# Substitutions in a nanobody against an enterococcal TfoX C-terminal domain

The target is a TfoX C-terminal domain-containing protein from Enterococcus.

Target sequence: MDFEGVPGIGPVTVEKLRKVGITSLEELEEIGSMNAFLMVREMVDKGACLSFLYGLEGAVQKKRSKELSISTKEKLRRFVQSLNQEQ

Starting nanobody, numbered sequentially along the chain: QVQLQESGGGLVQAGGSLRLSCAASGNGFSKKSMGWYRQAPGKEREFVAGISPVGRTGYADSVKGRFTISRDNAKNTVYLQMNSLKPEDTAVYYCAVLVNYEWGPDAEVRYWGQGTQVTVSS

Predicted structure:
Amino acid sequence: MDFEGVPGIGPVTVEKLRKVGITSLEELEEIGSMNAFLMVREMVDKGACLSFLYGLEGAVQKKRSKELSISTKEKLRRFVQSLNQEQ
Amino acid sequence: QVQLQESGGGLVQAGGSLRLSCAASGNGFSKKSMGWYRQAPGKEREFVAGISPVGRTGYADSVKGRFTISRDNAKNTVYLQMNSLKPEDTAVYYCAVLVNYEWGPDAEVRYWGQGTQVTVSS
């Protein structure tokens, strides 16, 4: 139910997710990695970076971040780049 | 699961205004991206407007400056204010819960509403 044993989701990440009301892997899966990242970056940690987002998507896909496909990483990278250009 | 109920559609003369509402049931509304899409007879469903959990918005070029998306997380409701309506805006308008942040033609939709008819007469 919580994040126990989820690769890429350590205690610091758990705390940041809890601060935006995300308390389980099931909830993270329903919300999506990009929405979760956006909330954490806007409300908790303006310094949240691409590697944090890779961790979230890895958790959603049940993979380590390095095992994410090239197309997935490219989509996430473009998303973060677009946020950086807007700010 | 999430259920979406649109309201506020109807018949209006060109130049007029309508406000669409979409009430969402279920958990986690405030943490999800929401969108409005529309489908005119004989055309493909197209993106109209989107709003993120943090209030970032996006619009199709055809509605920029005329339509405004907003949300009220306390009421689990998303709105579409439509001003300066044109006959070309005639369509069934659908509320949507998006899988992720993305909106537009490539966005994945997790849940669709049933739609509400908007008819703009000349």

All structures and changes in binding described here are computed predictions, not laboratory measurements.

## CDR1 and its partners in the other loops

The first variant combines S33R in CDR1 with S52T in CDR2, and it leaves the nanobody a much weaker predicted binder than the starting design. That design is the reference until a variant improves on it. In the reference, binder S33 hydrogen-bonds to target N35, while binder S52 only grazes target L38. The variant has no reliable modelled pose, so its contacts are unknown. A long arginine may not fit where serine does, but threonine also adds a branch, and the two effects cannot be separated.

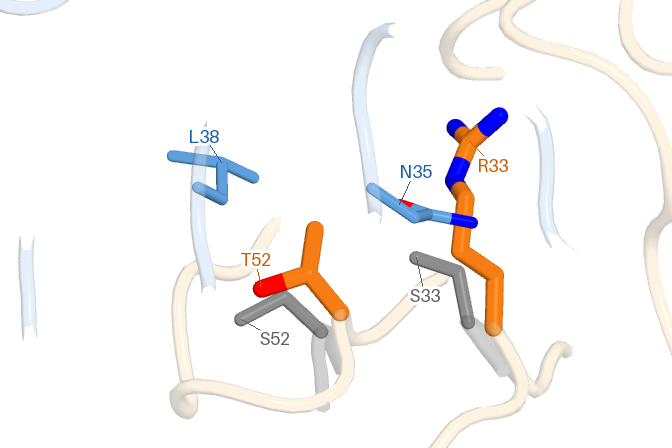
S33R and S52T near target N35 and L38, with old side chains in gray, new ones in orange and target residues in blue. These views use one predicted model apiece and draw its polar contacts as dashes; the description keeps to bonds found in a majority of the models.

Against the reference, S33L alone likely loses on binding. Leucine has no hydroxyl to continue the hydrogen bond to target N35, and again the complex cannot be modelled with confidence. This single substitution suggests that binder position 33 needs serine's small size, its polarity or both.

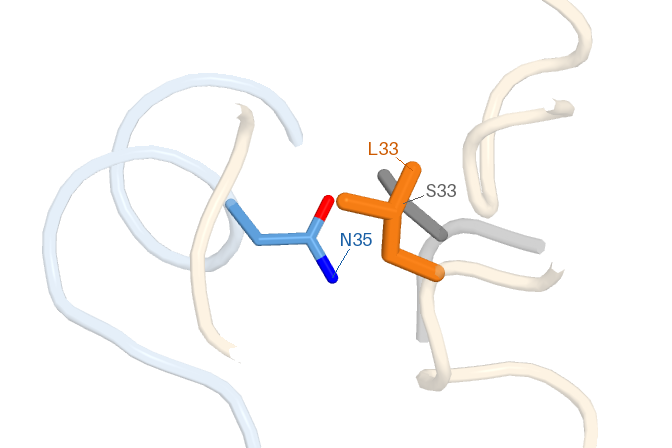
S33L beside target N35.

The predicted effect of S33Q with R56F, in CDR2, is strongly negative. Glutamine can form hydrogen bonds but reaches much farther than serine. Binder R56 forms salt bridges with target E42 and E86 and lies against L83; phenylalanine could offer a nonpolar surface but no charge. No dependable pose emerges, and either substitution could be responsible. The reference keeps S33.

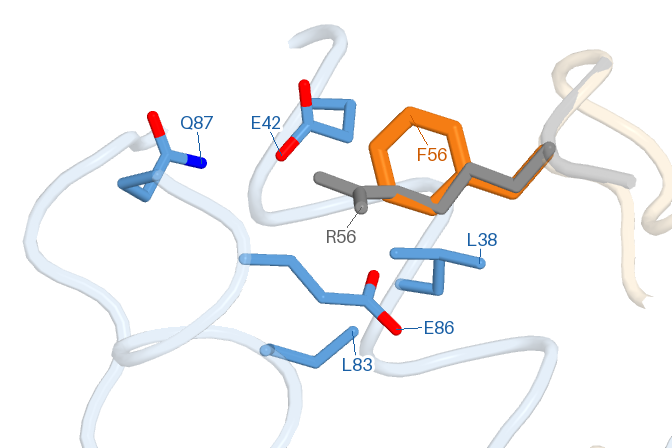
R56F with target L38, E42, L83, E86 and Q87.

Following K31W in CDR1 and E102M in CDR3, the complex shows severely impaired binding in the prediction. Binder K31 uses both parts of lysine: its chain rests against target G21, I31 and M39, and its charge pairs with E27. Binder E102 lies against target M34 and K75. Both charges disappear in the variant, which has no trustworthy pose. Lost electrostatic attraction and the bulk of tryptophan are plausible causes, though neither is tested alone.

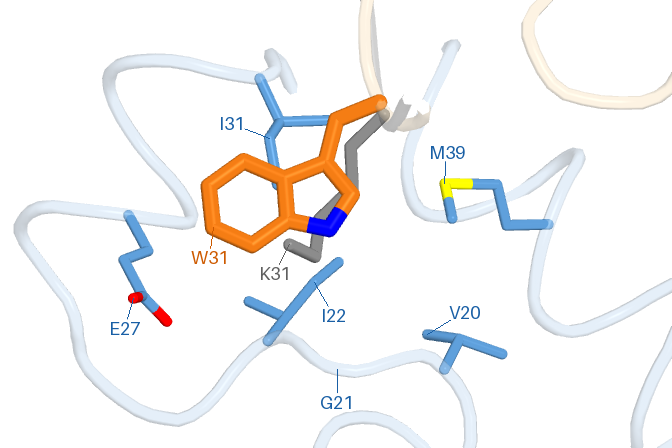
K31W among target V20, G21, I22, E27, I31 and M39.

For the variant carrying V54Y in CDR2 and N100I in CDR3, the interface is predicted to bind far worse. Binder V54 nestles against target L38, M39 and E42. Binder N100 touches target G32 and M34 and hydrogen-bonds to the backbone of M34 and N35, while its own backbone bonds to N35. The variant's placement is too uncertain to read. Isoleucine cannot make the side-chain hydrogen bonds and tyrosine may crowd the valine site, so either could explain the loss.

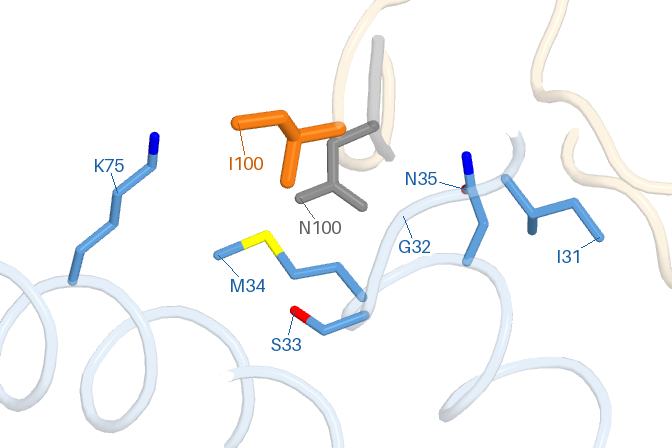
N100I beside target residues I31 to N35 and K75.

K32Y, in CDR1, leaves the nanobody about an equally good binder by prediction. Binder K32 lies against target E30 and forms a salt bridge with it. Tyrosine keeps the close contact and offers a hydrogen bond instead. A neutral donor apparently serves about as well here, perhaps because binder R110 also supplies a positive charge to E30. With no clear gain, the reference is unchanged.

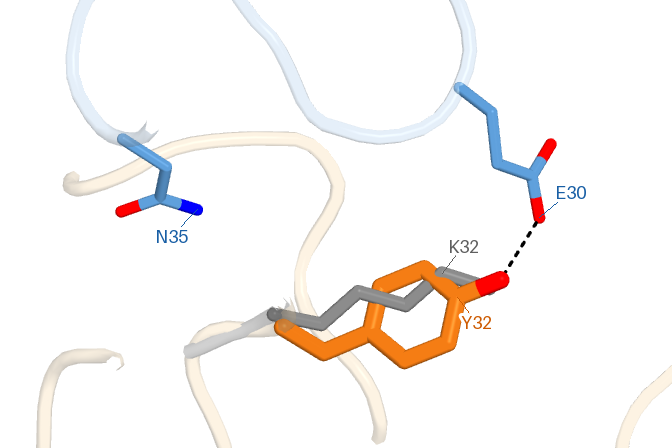
K32Y with target E30 and N35.

## CDR3 and the neighboring loops along the target helix

Against the reference, the CDR3 pair V99I and N100D likely wins on binding. Binder residue 99 only brushes target E30, I31 and G32, whether it is valine or isoleucine. D100 retains the contacts of asparagine and adds a hydrogen bond to the backbone of target S33.

Target S33, M34 and N35 begin a helix, where backbone NH groups lack their usual partners and a carboxylate is well suited to accept hydrogen bonds. This may outweigh the nearby like charge of target E57, although a contribution from V99I cannot be excluded. Both substitutions enter the reference.

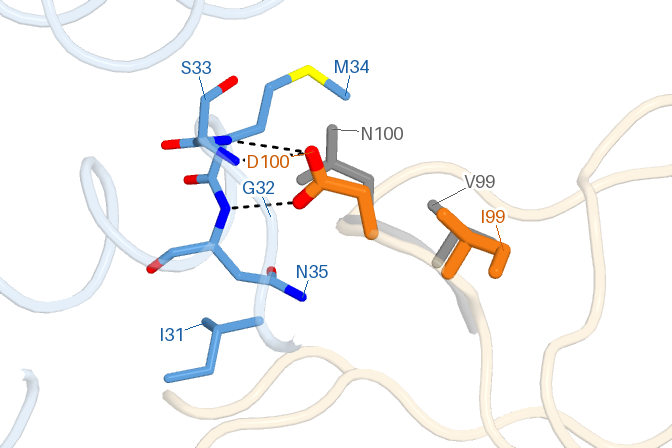
N100D and V99I beside target I31, G32, S33, M34 and N35.

The effect of R56V on predicted binding is negative. In the current reference, this CDR2 arginine touches target L38 and forms salt bridges with E42 and E86. Valine makes no persistent contact with the target, and binder K32 also loses its packing against target E30. Arginine's reach and charge probably both matter at this acidic patch, and R56 stays.

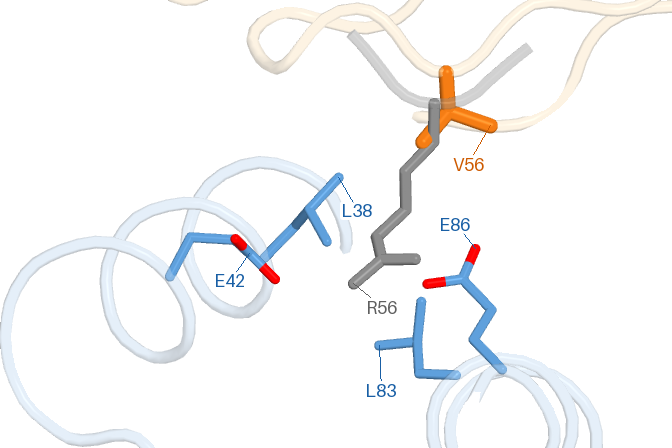
R56V with target L38, E42, L83 and E86.

Following K32R in CDR1 and V54L in CDR2, the modelled complex shows improved binding. Binder R32 keeps the salt bridge to target E30 and now lies against target I31. Binder L54 still meets target L38 and E42, though no longer M39.

Elsewhere, binder Y101 gains contact with target N35, and binder Y111 gains a hydrogen bond to target E30. Binder K31, P53 and R56 lose contact with target G21, M39 and L38, respectively. The two conservative changes seem to let the interface settle a little differently, and neither can be credited alone. Both are carried forward.

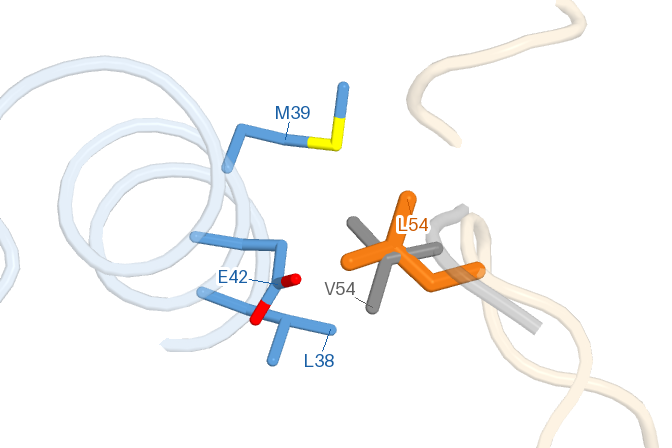
V54L against target L38, M39 and E42.

For the D100T variant, the interface is expected to bind far worse. The CDR3 aspartate bonds to the backbone of three consecutive target residues, S33, M34 and N35, and with threonine no convincing pose is found. Removing the like charge near target E57 evidently does not compensate. Asparagine and aspartate both present an acceptor on a short, flat end group, whereas threonine and isoleucine branch next to the backbone. Geometry therefore seems to matter here as well as polarity.

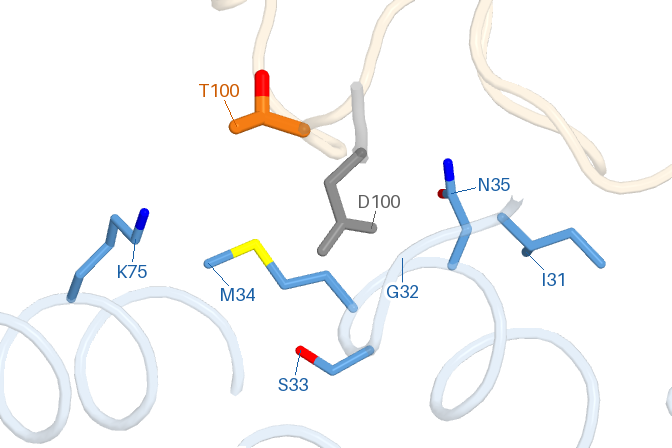
D100T beside target residues I31 to N35 and K75.

## CDR2 and CDR3 around target N35 and L38

P53A leaves the nanobody a weaker predicted binder. The CDR2 proline sits against target N35 and L38, whereas alanine only skims M39. Binder Y101 also loses contact with target N35, although binder R32 gains packing against target E30. The proline ring probably supplies both a compact contact surface and a constraint on the loop, and alanine replaces neither.

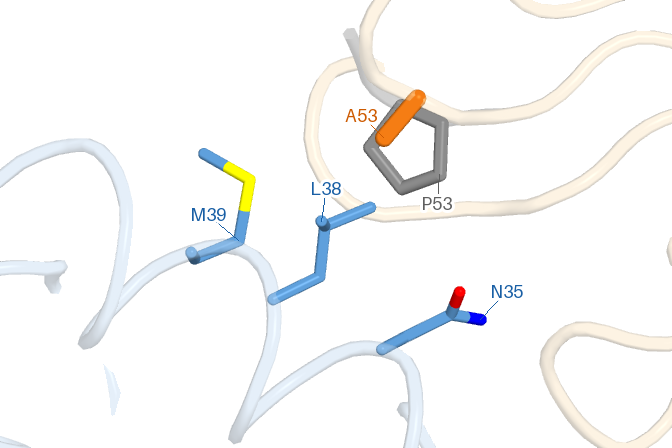
P53A near target N35, L38 and M39.

Against the reference, Y101S likely loses on binding by a wide margin. The CDR3 tyrosine spans target M34, N35, L38 and F79, a largely hydrophobic surface. Serine still touches M34 and F79 and forms a hydrogen bond to N35, but it no longer reaches L38. Next door, binder D100 loses the hydrogen bond from its own backbone to target N35.

CDR1 contacts also shift: binder K31 trades target I22 for G21 and a salt bridge with E27, and binder R32 trades packing against target I31 for E30. The new polar contacts apparently cannot replace a large side chain that covers the patch and may steady its neighbor.

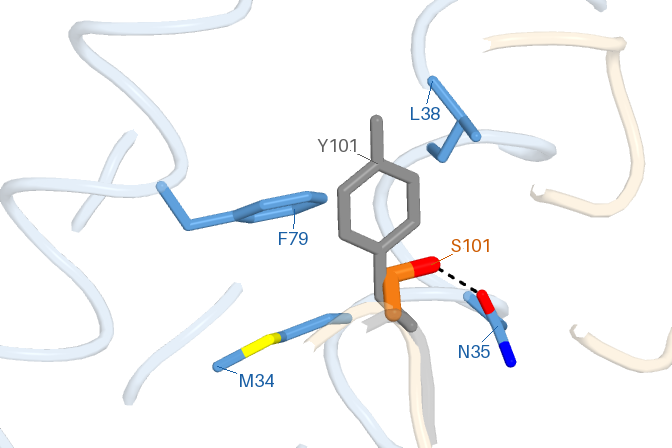
Y101S with target M34, N35, L38 and F79.

The computed effect of S52N in CDR2 together with Y101F is strongly negative. Binder S52 has no lasting target contact in this reference, and asparagine merely grazes target L38. Phenylalanine keeps the contacts with target M34, L38 and F79 but loses N35. Binder D100 loses its bond to the backbone of target S33 and its own backbone bond to N35, and binder R32 leaves target I31.

Both replacements of Y101 thus coincide with fewer hydrogen bonds at D100. The tyrosine hydroxyl may help position CDR3, but S52N could equally be the disturbance here. Neither substitution is kept.

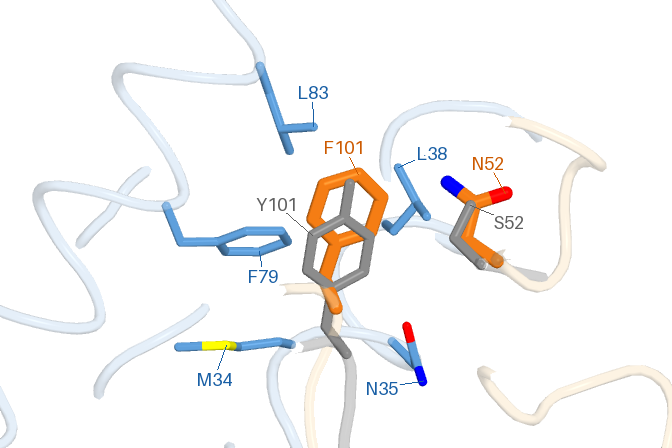
Y101F and S52N with target M34, N35, L38, F79 and L83.

Following P53S, the complex is predicted to show greatly impaired binding. Serine makes only glancing contact with target N35, L38 and M39, and binder Y101 again loses N35. Added contacts from binder K31 to target G21 and from binder R32 to target E30 do not make up the difference. Like alanine, serine frees the backbone and removes the ring. Its polar hydroxyl beside nonpolar L38 and M39 may explain the larger loss.

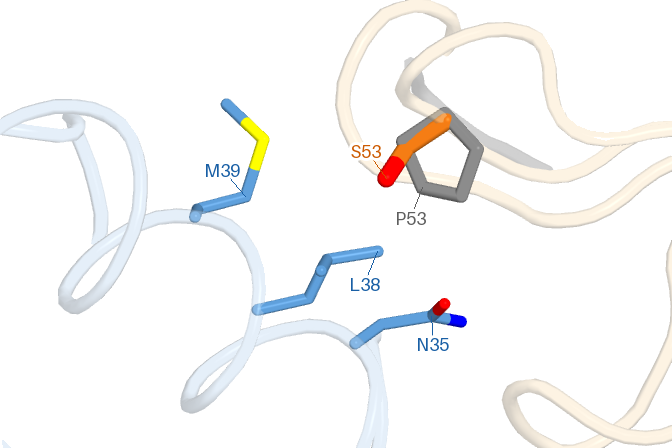
P53S near target N35, L38 and M39.

## The CDR2 turn and CDR1

For the G55D variant, the modelled interface binds better. Neither glycine nor aspartate at this CDR2 position holds a contact with the target, so the changes lie elsewhere. Binder K31 gains a hydrogen bond to the backbone of target G21, binder P53 regains target M39, and binder R56 regains target L38. Meanwhile binder K31, R32 and L54 lose contact with target I22, I31 and L38, respectively.

These exchanges do not clearly explain the gain, though aspartate may favor a useful shape of the loop. G55D joins the reference.

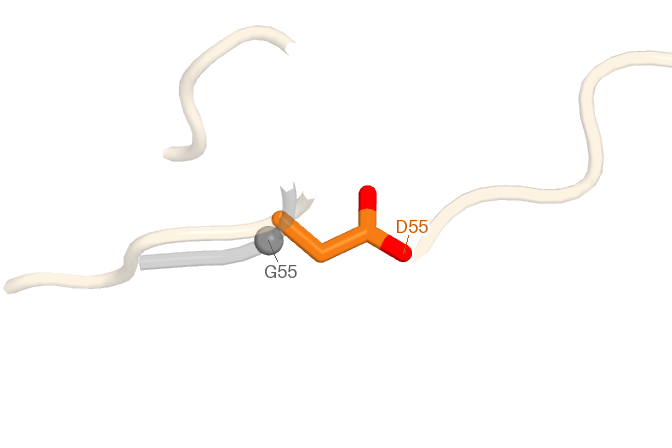
G55D, with no target residue close enough to be drawn.

K31R with P53V leaves the nanobody a much weaker binder in the prediction. Locally, little is lost. Binder R31 reproduces the lysine contacts with target G21, E27, I31 and M39. Binder V53 keeps target N35 and M39 and adds L38, which binder L54 also regains.

The losses are in CDR3, where binder D100 gives up its backbone hydrogen bond to target N35, and binder R110 and Y111 each lose a hydrogen bond to target E30. One or both substitutions may shift the nanobody enough to strain these bonds, and the reference is retained.

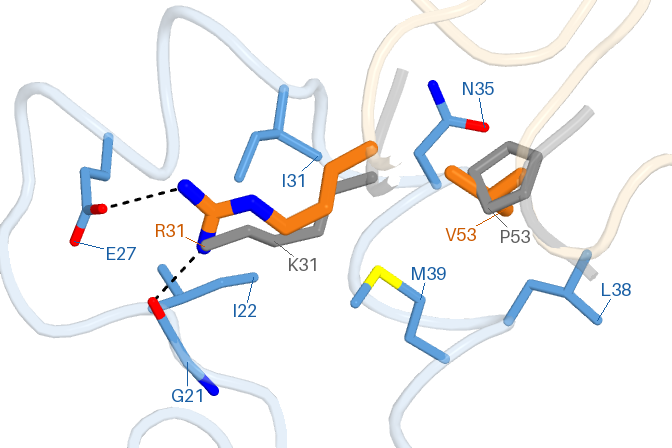
K31R and P53V with target G21, I22, E27, I31, N35, L38 and M39.

## What the predictions favor

The best design carries K32R, V54L, G55D, V99I and N100D. Its interface is modelled with confidence, and it is predicted to bind far better than the starting nanobody.

Final sequence: QVQLQESGGGLVQAGGSLRLSCAASGNGFSKRSMGWYRQAPGKEREFVAGISPLDRTGYADSVKGRFTISRDNAKNTVYLQMNSLKPEDTAVYYCAVLIDYEWGPDAEVRYWGQGTQVTVSS

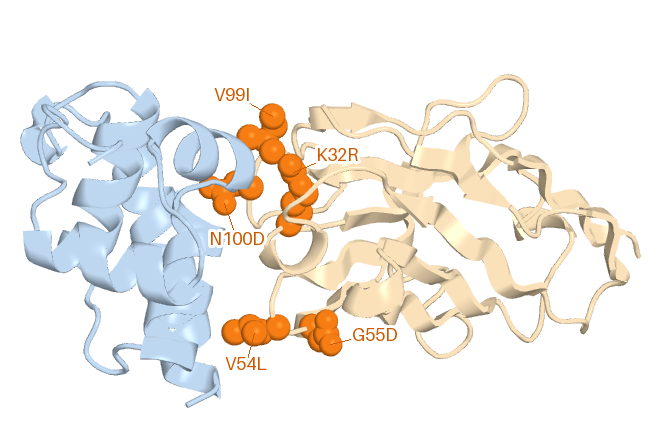
The whole final complex, with the target in pale blue, the binder in pale orange and the side chains that differ from the start as orange spheres.

At the helix beginning with target S33, the predictions favor a short hydrogen-bond acceptor at binder position 100, with aspartate in the best design. Beside it, Y101 covers target M34, L38 and F79, and E102 lies against target M34 and K75. Target N35 is best served by a small serine at binder position 33 and the proline ring at 53. Binder position 54 accommodates a medium aliphatic side chain, with leucine ending up against target E42 and M43. Aspartate at binder position 55 is favored without a direct contact.

The target's acidic residues are met by long basic side chains: binder K31 pairs with E27, R32 and R110 with E30, and R56 with E86. Binder Y111 adds a hydrogen bond to target E30, and tyrosine is also tolerated at binder position 32.

The predictions argue against larger side chains at binder position 33, branching next to the backbone at 100, replacing P53, and shrinking R56 or Y101. They also caution against gaining local packing at the cost of the CDR3 hydrogen bonds to target N35 and E30.